# Reading a minibinder's interface with a homing endonuclease

The target is a phage-associated homing endonuclease.

Target sequence: MEEKYKEIAELFDYNPETGIFTHKPREDKSFNTKFAGKEAGSLEKCSGYIVMQVRSTKYYAHILAFYITHGYIPKEVDHDNRIRHDNRAINLLASDRFSNGKNVGAHKDNKLGIKNIHQKASGSYQVQIARKGVKHTKTFKELENAIEWRDAKLLELDSL

Starting binder sequence: MMFDFFEKIYEKIKEYFSKGMSSPSEVSRELIKEYRENGGKVKERMFRFLVRVMLRQYLRDEREERAAQ

The two are predicted to dock like this:
């Protein structure tokens, strides 16, 4: 997979701020007259992804963009804002949702695998503990601090 | 060549967090400060953008690594 994208990466200029690919000049002068310096790629309507055709092979623009930026191809490349044609480098993240048999079940039951703690969209960690009709909540930047607070709070509440 | 530059940013981010920096803003400021002092081919505005990109990926990688433990 990486070899395929590595081979075609030199054919394009990628602007990581705009997410736009442009055709580089090639050896074929008629190609250059039509395409060099112009935007590359087209919307694949069925998926919403931007795709490029090179020698009758389809390549995904978001995968190429990630490869150019990071130097490798992860198992999945996510569009963070869920807009599949938005290929700005800031919007492309390697996914933790890899399909492997070892991790699939654990992640579906609990995103963190950690009781009373969930991660907010901001990346912060929120602890929620309910005891005797009272909800105890606190949010932390770091997971370790959330765990410490949870454990101390549970000890306090359950000692009664 | 471009990969070497991006990979160096990611490695520096990892280094700063391993030294005890707790804030992405703090890491960003130090990286930009170093870049100003040493100079480089890439304009500072583009460097700032790339630091933001690599910080987002680093923070996601760290969350995934902890979740896998």
């Amino acid at each position: 997979m990486e070899e395929k994208y590595k081979e075609i990466a030199e054919l394009f200029d990628y602007n990581p701020e705009t997410g736009i690919f442009t055709h580089k000049p090639r050896e074929d002068k008629s190609f250059n007259t039509k395409f060099a310096g112009k935007e590359a790629g087209s919307l694949e309507k069925c998926s919403g992804y931007i795709v490029m055709q090179v020698r009758s092979t389809k390549y995904y623009a978001h995968i190429l963009a990630f490869y150019i930026t990071h130097g490798y191809i992860p198992k999945e490349v996510d569009h963070d804002n869920r807009i599949r044609h938005d290929n700005r480098a800031i919007n492309l993240l390697a996914s933790d949702r890899f399909s492997n048999g070892k991790n699939v079940g654990a992640h579906k039951d609990n995103k963190l695998g950690i009781k009373n703690i969930h991660q907010k969209a901001s990346g912060s960690y929120q602890v929620q503990i309910a005891r005797k009709g009272v909800k105890h909540t606190k949010t932390f930047k770091e997971l370790e601090n959330a765990i410490e607070w949870r454990d101390a709070k549970l000890l306090e509440l359950d000692s009664l | 060549m471009m990969f070497d530059f991006f990979e160096k940013i990611y490695e520096k981010i990892k280094e700063y967090f391993s030294k005890g920096m707790s804030s992405p803003s703090e890491v960003s400021r130090e990286l930009i400060k170093e870049y100003r002092e040493n100079g480089g081919k890439v304009k500072e505005r583009m460097f700032r953008f790339l630091v933001r990109v690599m910080l987002r990926q680093y923070l996601r990688d760290e969350r995934e690594e902890r979740a896998a433990q």

Every structure and outcome here is computed, with no lab measurement behind it.

## The middle of the binder's third helix

The first trial changes R to I at position 52, where the binder's arginine only grazes the target's I90. Would this variant be a predicted improvement on the starting design, our running best? No, it is a setback. The variant cannot be placed on the target with confidence, and the arginine's slight contact does not explain why.

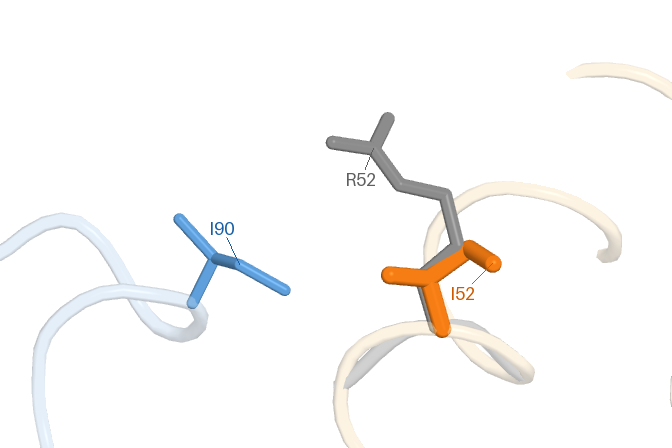
R to I at position 52, laid onto the earlier pose near target I90, with the old side chain gray, the new one orange and target residues blue. In every panel, a dashed line is a polar contact in that particular model; the text counts only contacts that most of the models share.

The binder's R60 forms a salt bridge with target D78 and rests against L93. Is R to F at position 60 expected to enhance or reduce affinity? It is expected to reduce it. No reliable binding arrangement emerges. Phenylalanine could in principle lean on a leucine, but it cannot pair with aspartate, so the lost charge is the likely cause.

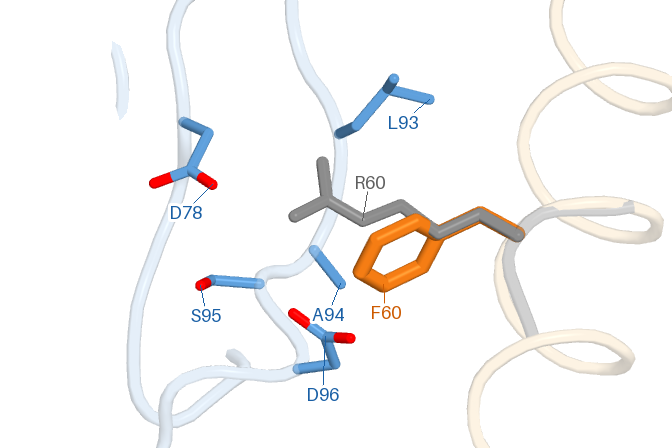
R to F at position 60, overlaid on the earlier pose near target D78 and L93.

One turn back, binder R56 pairs with target D80, lies against I90 and hydrogen-bonds to the I90 backbone. Does R to N at position 56 give better predicted affinity than the running best has? No, poorer. The binder's placement becomes uncertain. Asparagine is neutral and probably too short to reach the arginine's partners.

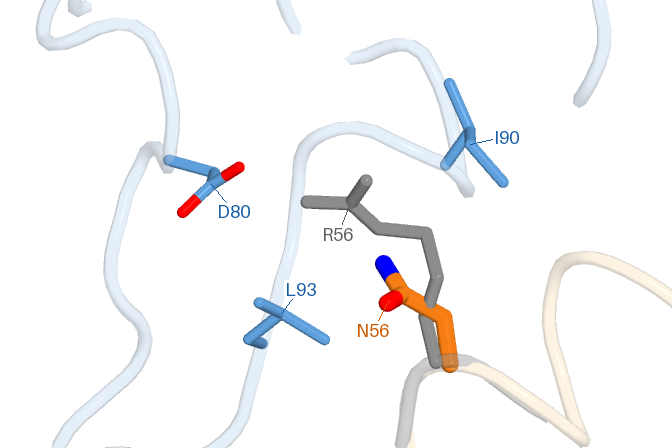
R to N at position 56, overlaid on the earlier pose near target D80, I90 and L93.

The binder's F49 lays its ring against target P16, E17, A89 and I90. Is F to D at position 49 expected to increase affinity? No, a decrease is expected. The modelled complex is no longer dependable. Aspartate gives up a broad nonpolar surface and would bring a negative charge near target E17, and either could hurt.

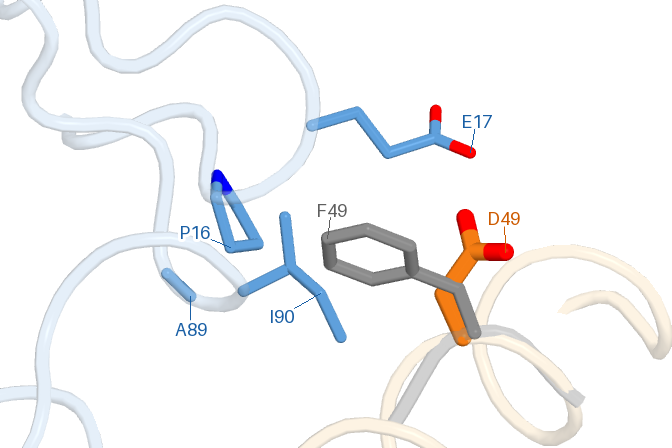
F to D at position 49, overlaid on the earlier pose near target P16, E17, A89 and I90.

The next replacement, F to H at position 49, offers the same target patch a different ring. Would it strengthen the predicted grip? No, it weakens it. Again there is no trustworthy placement. Histidine is smaller and more polar than phenylalanine, so both trials here suggest that this mostly nonpolar patch prefers a large hydrophobic partner.

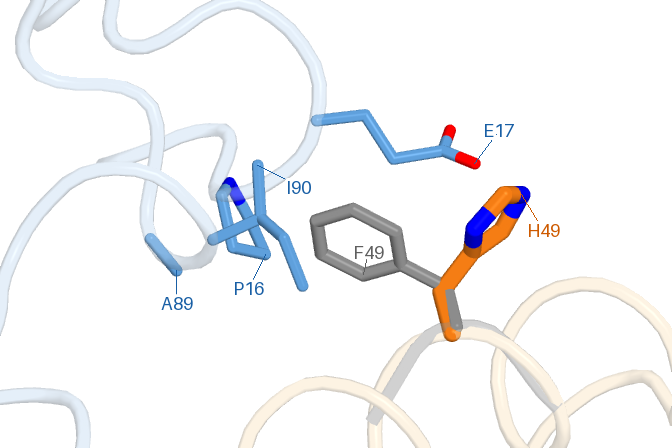
F to H at position 49, overlaid on the earlier pose near target P16, E17, A89 and I90.

R to M at position 56 returns to the arginine that engages target D80 and I90. Would swapping the running best for this variant improve predicted binding? No, it is a setback. How the variant sits is unclear. Methionine keeps much of the length that asparagine lacks, yet both do worse, which points to arginine's charged, hydrogen-bonding tip as the important part.

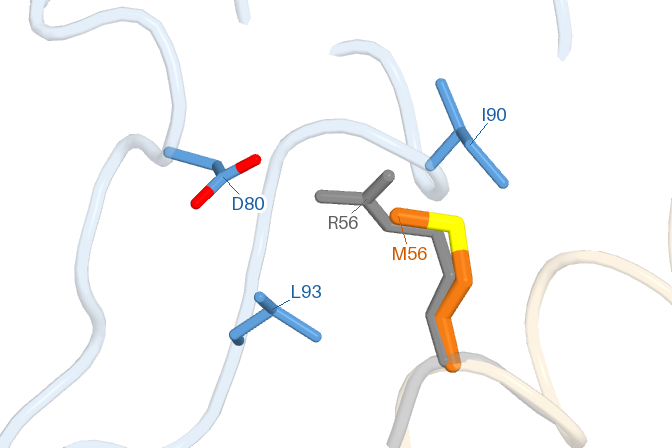
R to M at position 56, overlaid on the earlier pose near target D80, I90 and L93.

Binder V53 nestles against target A89 and I90. Is V to A at position 53 expected to enhance or reduce affinity? Neither, so the running best keeps its valine.

Alanine touches the same target residues while the binder shifts. Binder M2 meets target I68, binder F3 makes a backbone-to-backbone hydrogen bond with that residue, and binder L50 reaches target P16. Meanwhile, binder F49 leaves target A89. These gains and losses may roughly cancel.

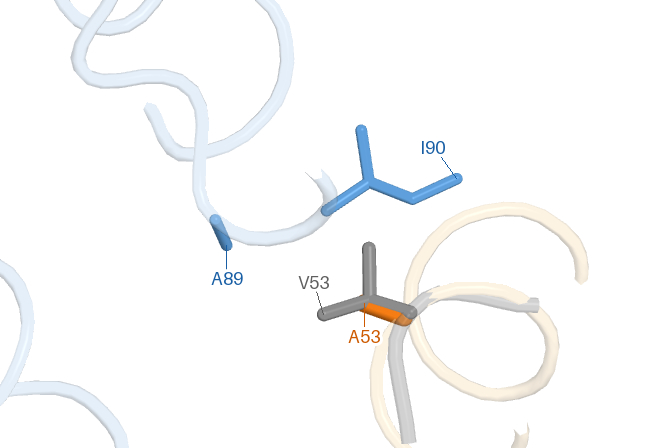
V to A at position 53 beside target A89 and I90, with the old binder laid onto the new pose.

## The binder's N-terminal loop

In the loop ahead of the first helix, binder F3 rests on target G71. Does F to E at position 3 give better predicted affinity than the running best has? No, poorer. No convincing complex is predicted. Glycine leaves backbone exposed for a flat ring to cover, and a flexible, charged glutamate is probably ill suited to that job.

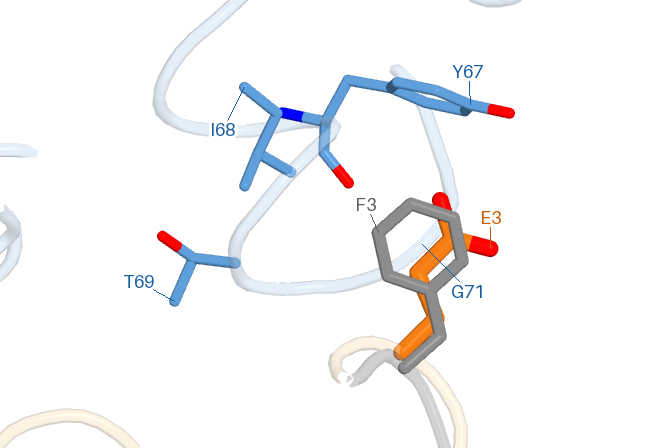
F to E at position 3, overlaid on the earlier pose near target I68, T69 and G71.

## The third helix, from its middle to its far end

Binder R63 has no consistent partner on the target. Is R to I at position 63 expected to increase affinity? No, a decrease is expected. The binder loses its well-defined placement, a result that the arginine's contacts do not account for.

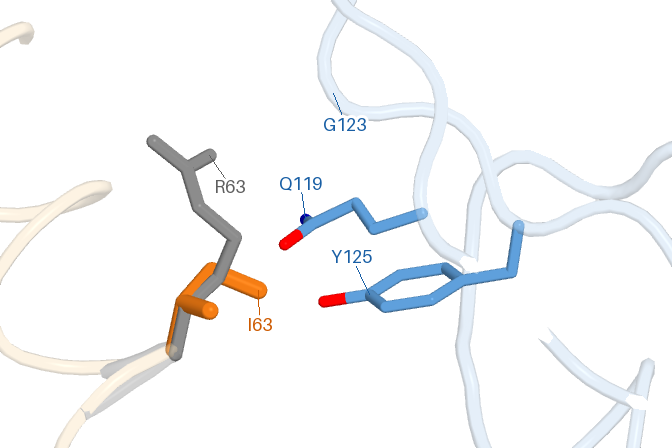
R to I at position 63, overlaid on the earlier pose near target Q119, G123 and Y125.

Binder Q57 lies against target L93 and A94 and hydrogen-bonds to the A94 backbone. Would Q to H at position 57 strengthen the modelled grip? No, it weakens it. The new contacts cannot be read reliably. A hydrogen bond to backbone demands a particular distance and angle, which histidine's rigid ring may not reproduce.

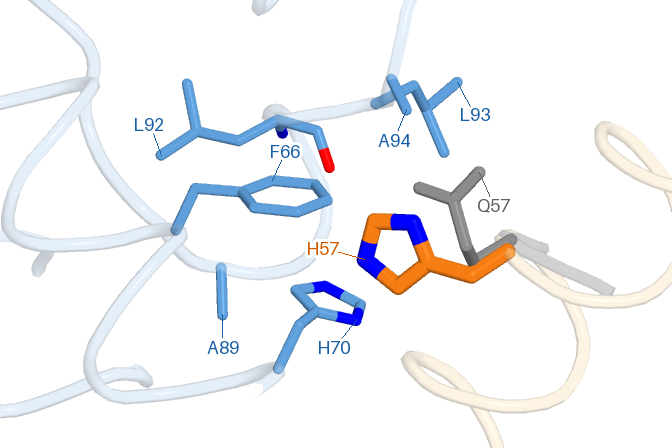
Q to H at position 57, overlaid on the earlier pose near target H70, L93 and A94.

V to M at position 53 lengthens the side chain that touches target A89 and I90. Would this variant be a predicted improvement on the running best? No, it is a setback. It finds no secure place on the target. Since alanine is tolerated here, a shortage of room is a plausible reason.

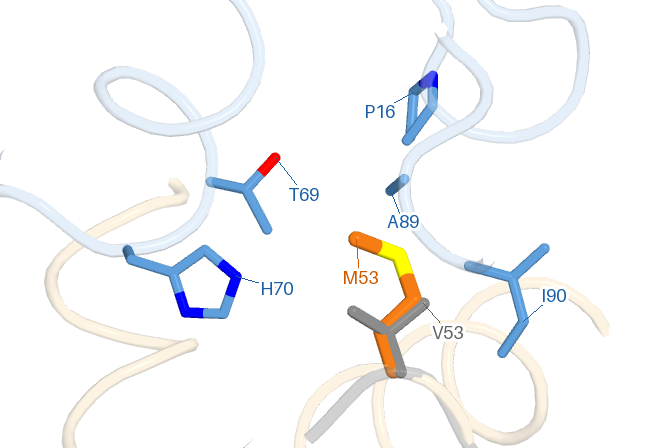
V to M at position 53, overlaid on the earlier pose near target H70, A89 and I90.

V to Y at position 53 puts an aromatic ring in that same spot beside target A89 and I90. Is it expected to enhance or reduce affinity? It is expected to reduce it. The arrangement of the complex is again doubtful. With valine and alanine accepted, and methionine and tyrosine disfavored, the helix seems to lie too close to the target for a bulky side chain.

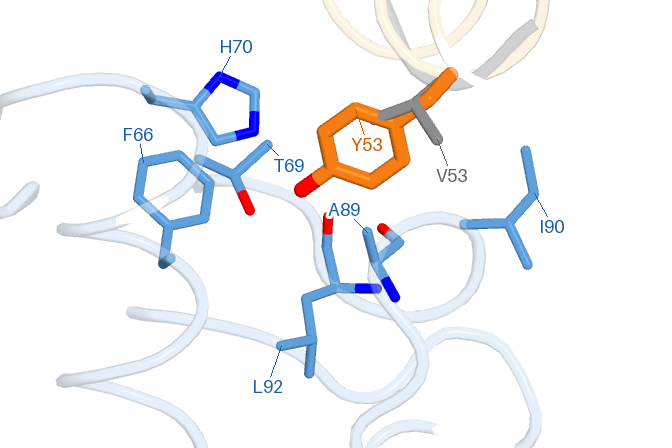
V to Y at position 53, overlaid on the earlier pose near target F66, H70, A89 and I90.

Near the end of the helix, binder R66 makes no lasting contact with the target. Does R to V at position 66 give better predicted affinity than the running best has? No, about equal, and it is not carried forward. Valine just brushes target D158, and a shift brings binder R63 against target L154. These peripheral contacts apparently add little.

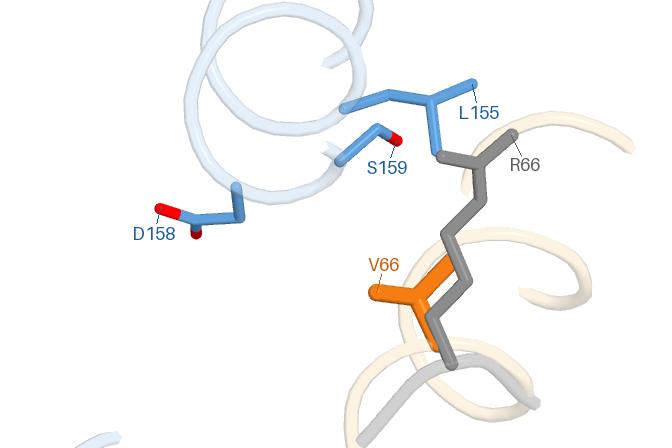
R to V at position 66 near target L155, D158 and S159, with the old binder laid onto the new pose.

Binder E64 only skims target A94, S95 and D96. Is E to A at position 64 expected to increase affinity? No, a decrease is expected. The variant's position on the target is unresolved. Alanine generally suits a helix, and such faint contacts offer no clear explanation for the loss.

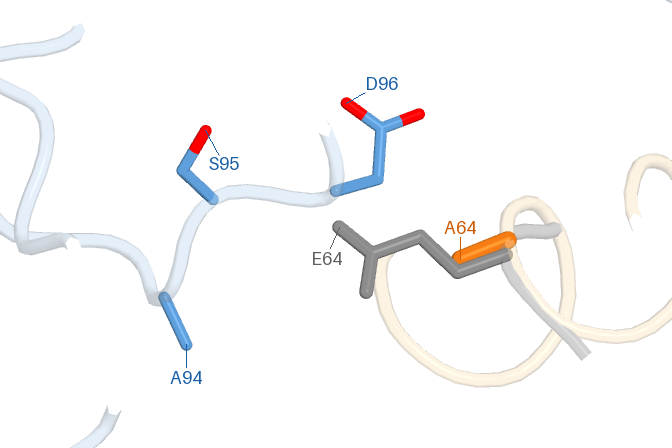
E to A at position 64, overlaid on the earlier pose near target A94, S95 and D96.

R to Y at position 63 revisits a binder arginine with no regular target partner. Would it strengthen the predicted grip? No, it weakens it. As with isoleucine, no dependable complex results. Both replacements remove a positive charge, which may matter over longer distances, though the contacts do not establish this.

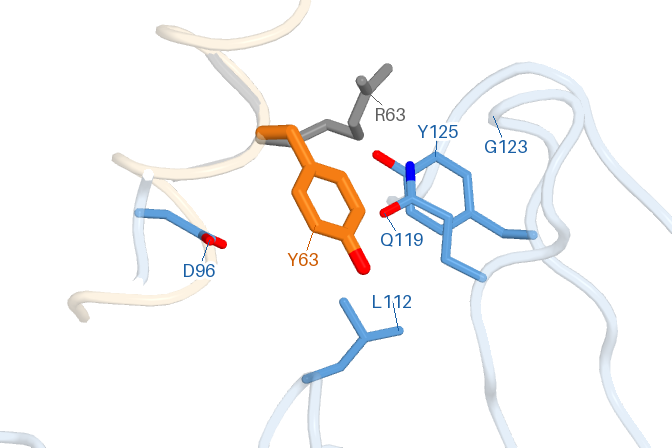
R to Y at position 63, overlaid on the earlier pose near target D96, Q119 and Y125.

E to K at position 65 reverses the charge of another binder residue with no persistent target contact. Would swapping the running best, still the starting design, for this variant improve predicted binding? Yes, it is an improvement, and it becomes the running best.

The lysine has no consistent partner in this variant either, but the binder shifts. Its R56 now rests against target I147, and its L59 against target D151 and A152. The effect is probably indirect. Lysine may ease repulsion from the binder's own D61 and E62, and positive charge tends to stabilize the C-terminal end of a helix.

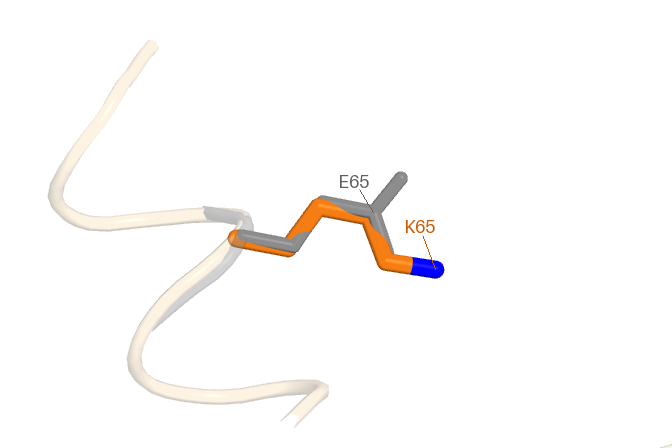
E to K at position 65, with the old binder laid onto the new pose and no target residue close enough to draw.

## The binder's first helix

Binder F6 leans on target T69. With K65 retained, is F to L at position 6 expected to enhance or reduce affinity? It is expected to enhance it by a large margin, and this variant becomes the running best.

Leucine touches target H70 as well as T69, and the neighboring loop changes partners. Binder M1 takes over target G71 from binder F3, while binder M2 settles against target P16 and forms a backbone-to-backbone hydrogen bond with target I68. The smaller, still hydrophobic side chain may let this end of the binder fit more closely.

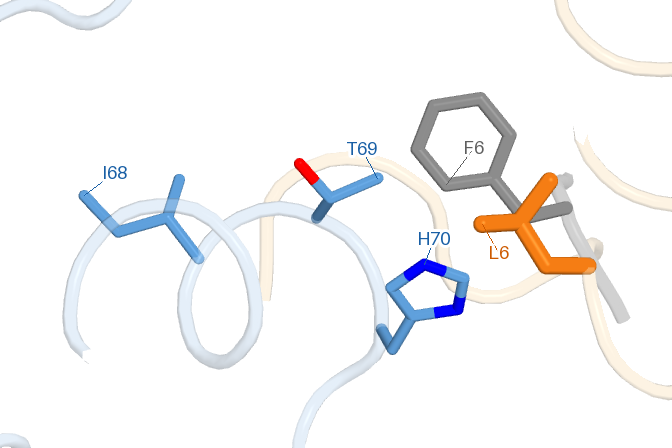
F to L at position 6 beside target I68, T69 and H70.

## The whole interface

The best design overall carries E to K at position 65 and F to L at position 6, and it is predicted to bind far better than the start, with a confidently modelled interface.

Final binder sequence: MMFDFLEKIYEKIKEYFSKGMSSPSEVSRELIKEYRENGGKVKERMFRFLVRVMLRQYLRDEREKRAAQ

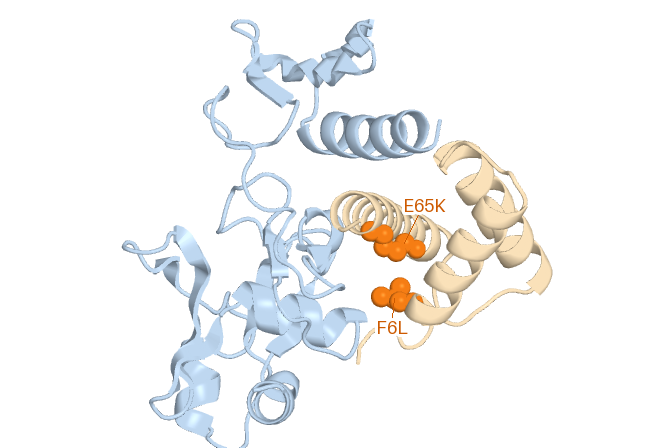
The final complex, with the target pale blue, the binder pale orange and the changed side chains, L6 and K65, as orange spheres.

The predictions favor a third helix with a closely fitted hydrophobic center. That means a large nonpolar ring at binder position 49, covering target P16, E17, A89 and I90, and a small side chain, valine or alanine, at 53. Alongside it they favor specific polar partners: arginines at 56 and 60 for target D80 and D78, and glutamine at 57 for the backbone of target A94.

Near target I68 to G71, they favor phenylalanine over glutamate at binder position 3 and, strongly, leucine over phenylalanine at 6. At 65 they favor lysine, which touches target F98 in the final complex.

They also favor keeping binder R52, R63 and E64, which look nearly idle at the start. In the final complex, R52 and R63 form salt bridges with target E148 and D151 respectively, although R63 also lies near the target's positive K115 and R150. E64 hydrogen-bonds to the backbone of target D96.

The replacements to avoid, by these predictions, are those that add bulk at 53, put polar side chains at 3 or 49, or disturb the charged and hydrogen-bonding groups at 52, 56, 57, 60, 63 and 64.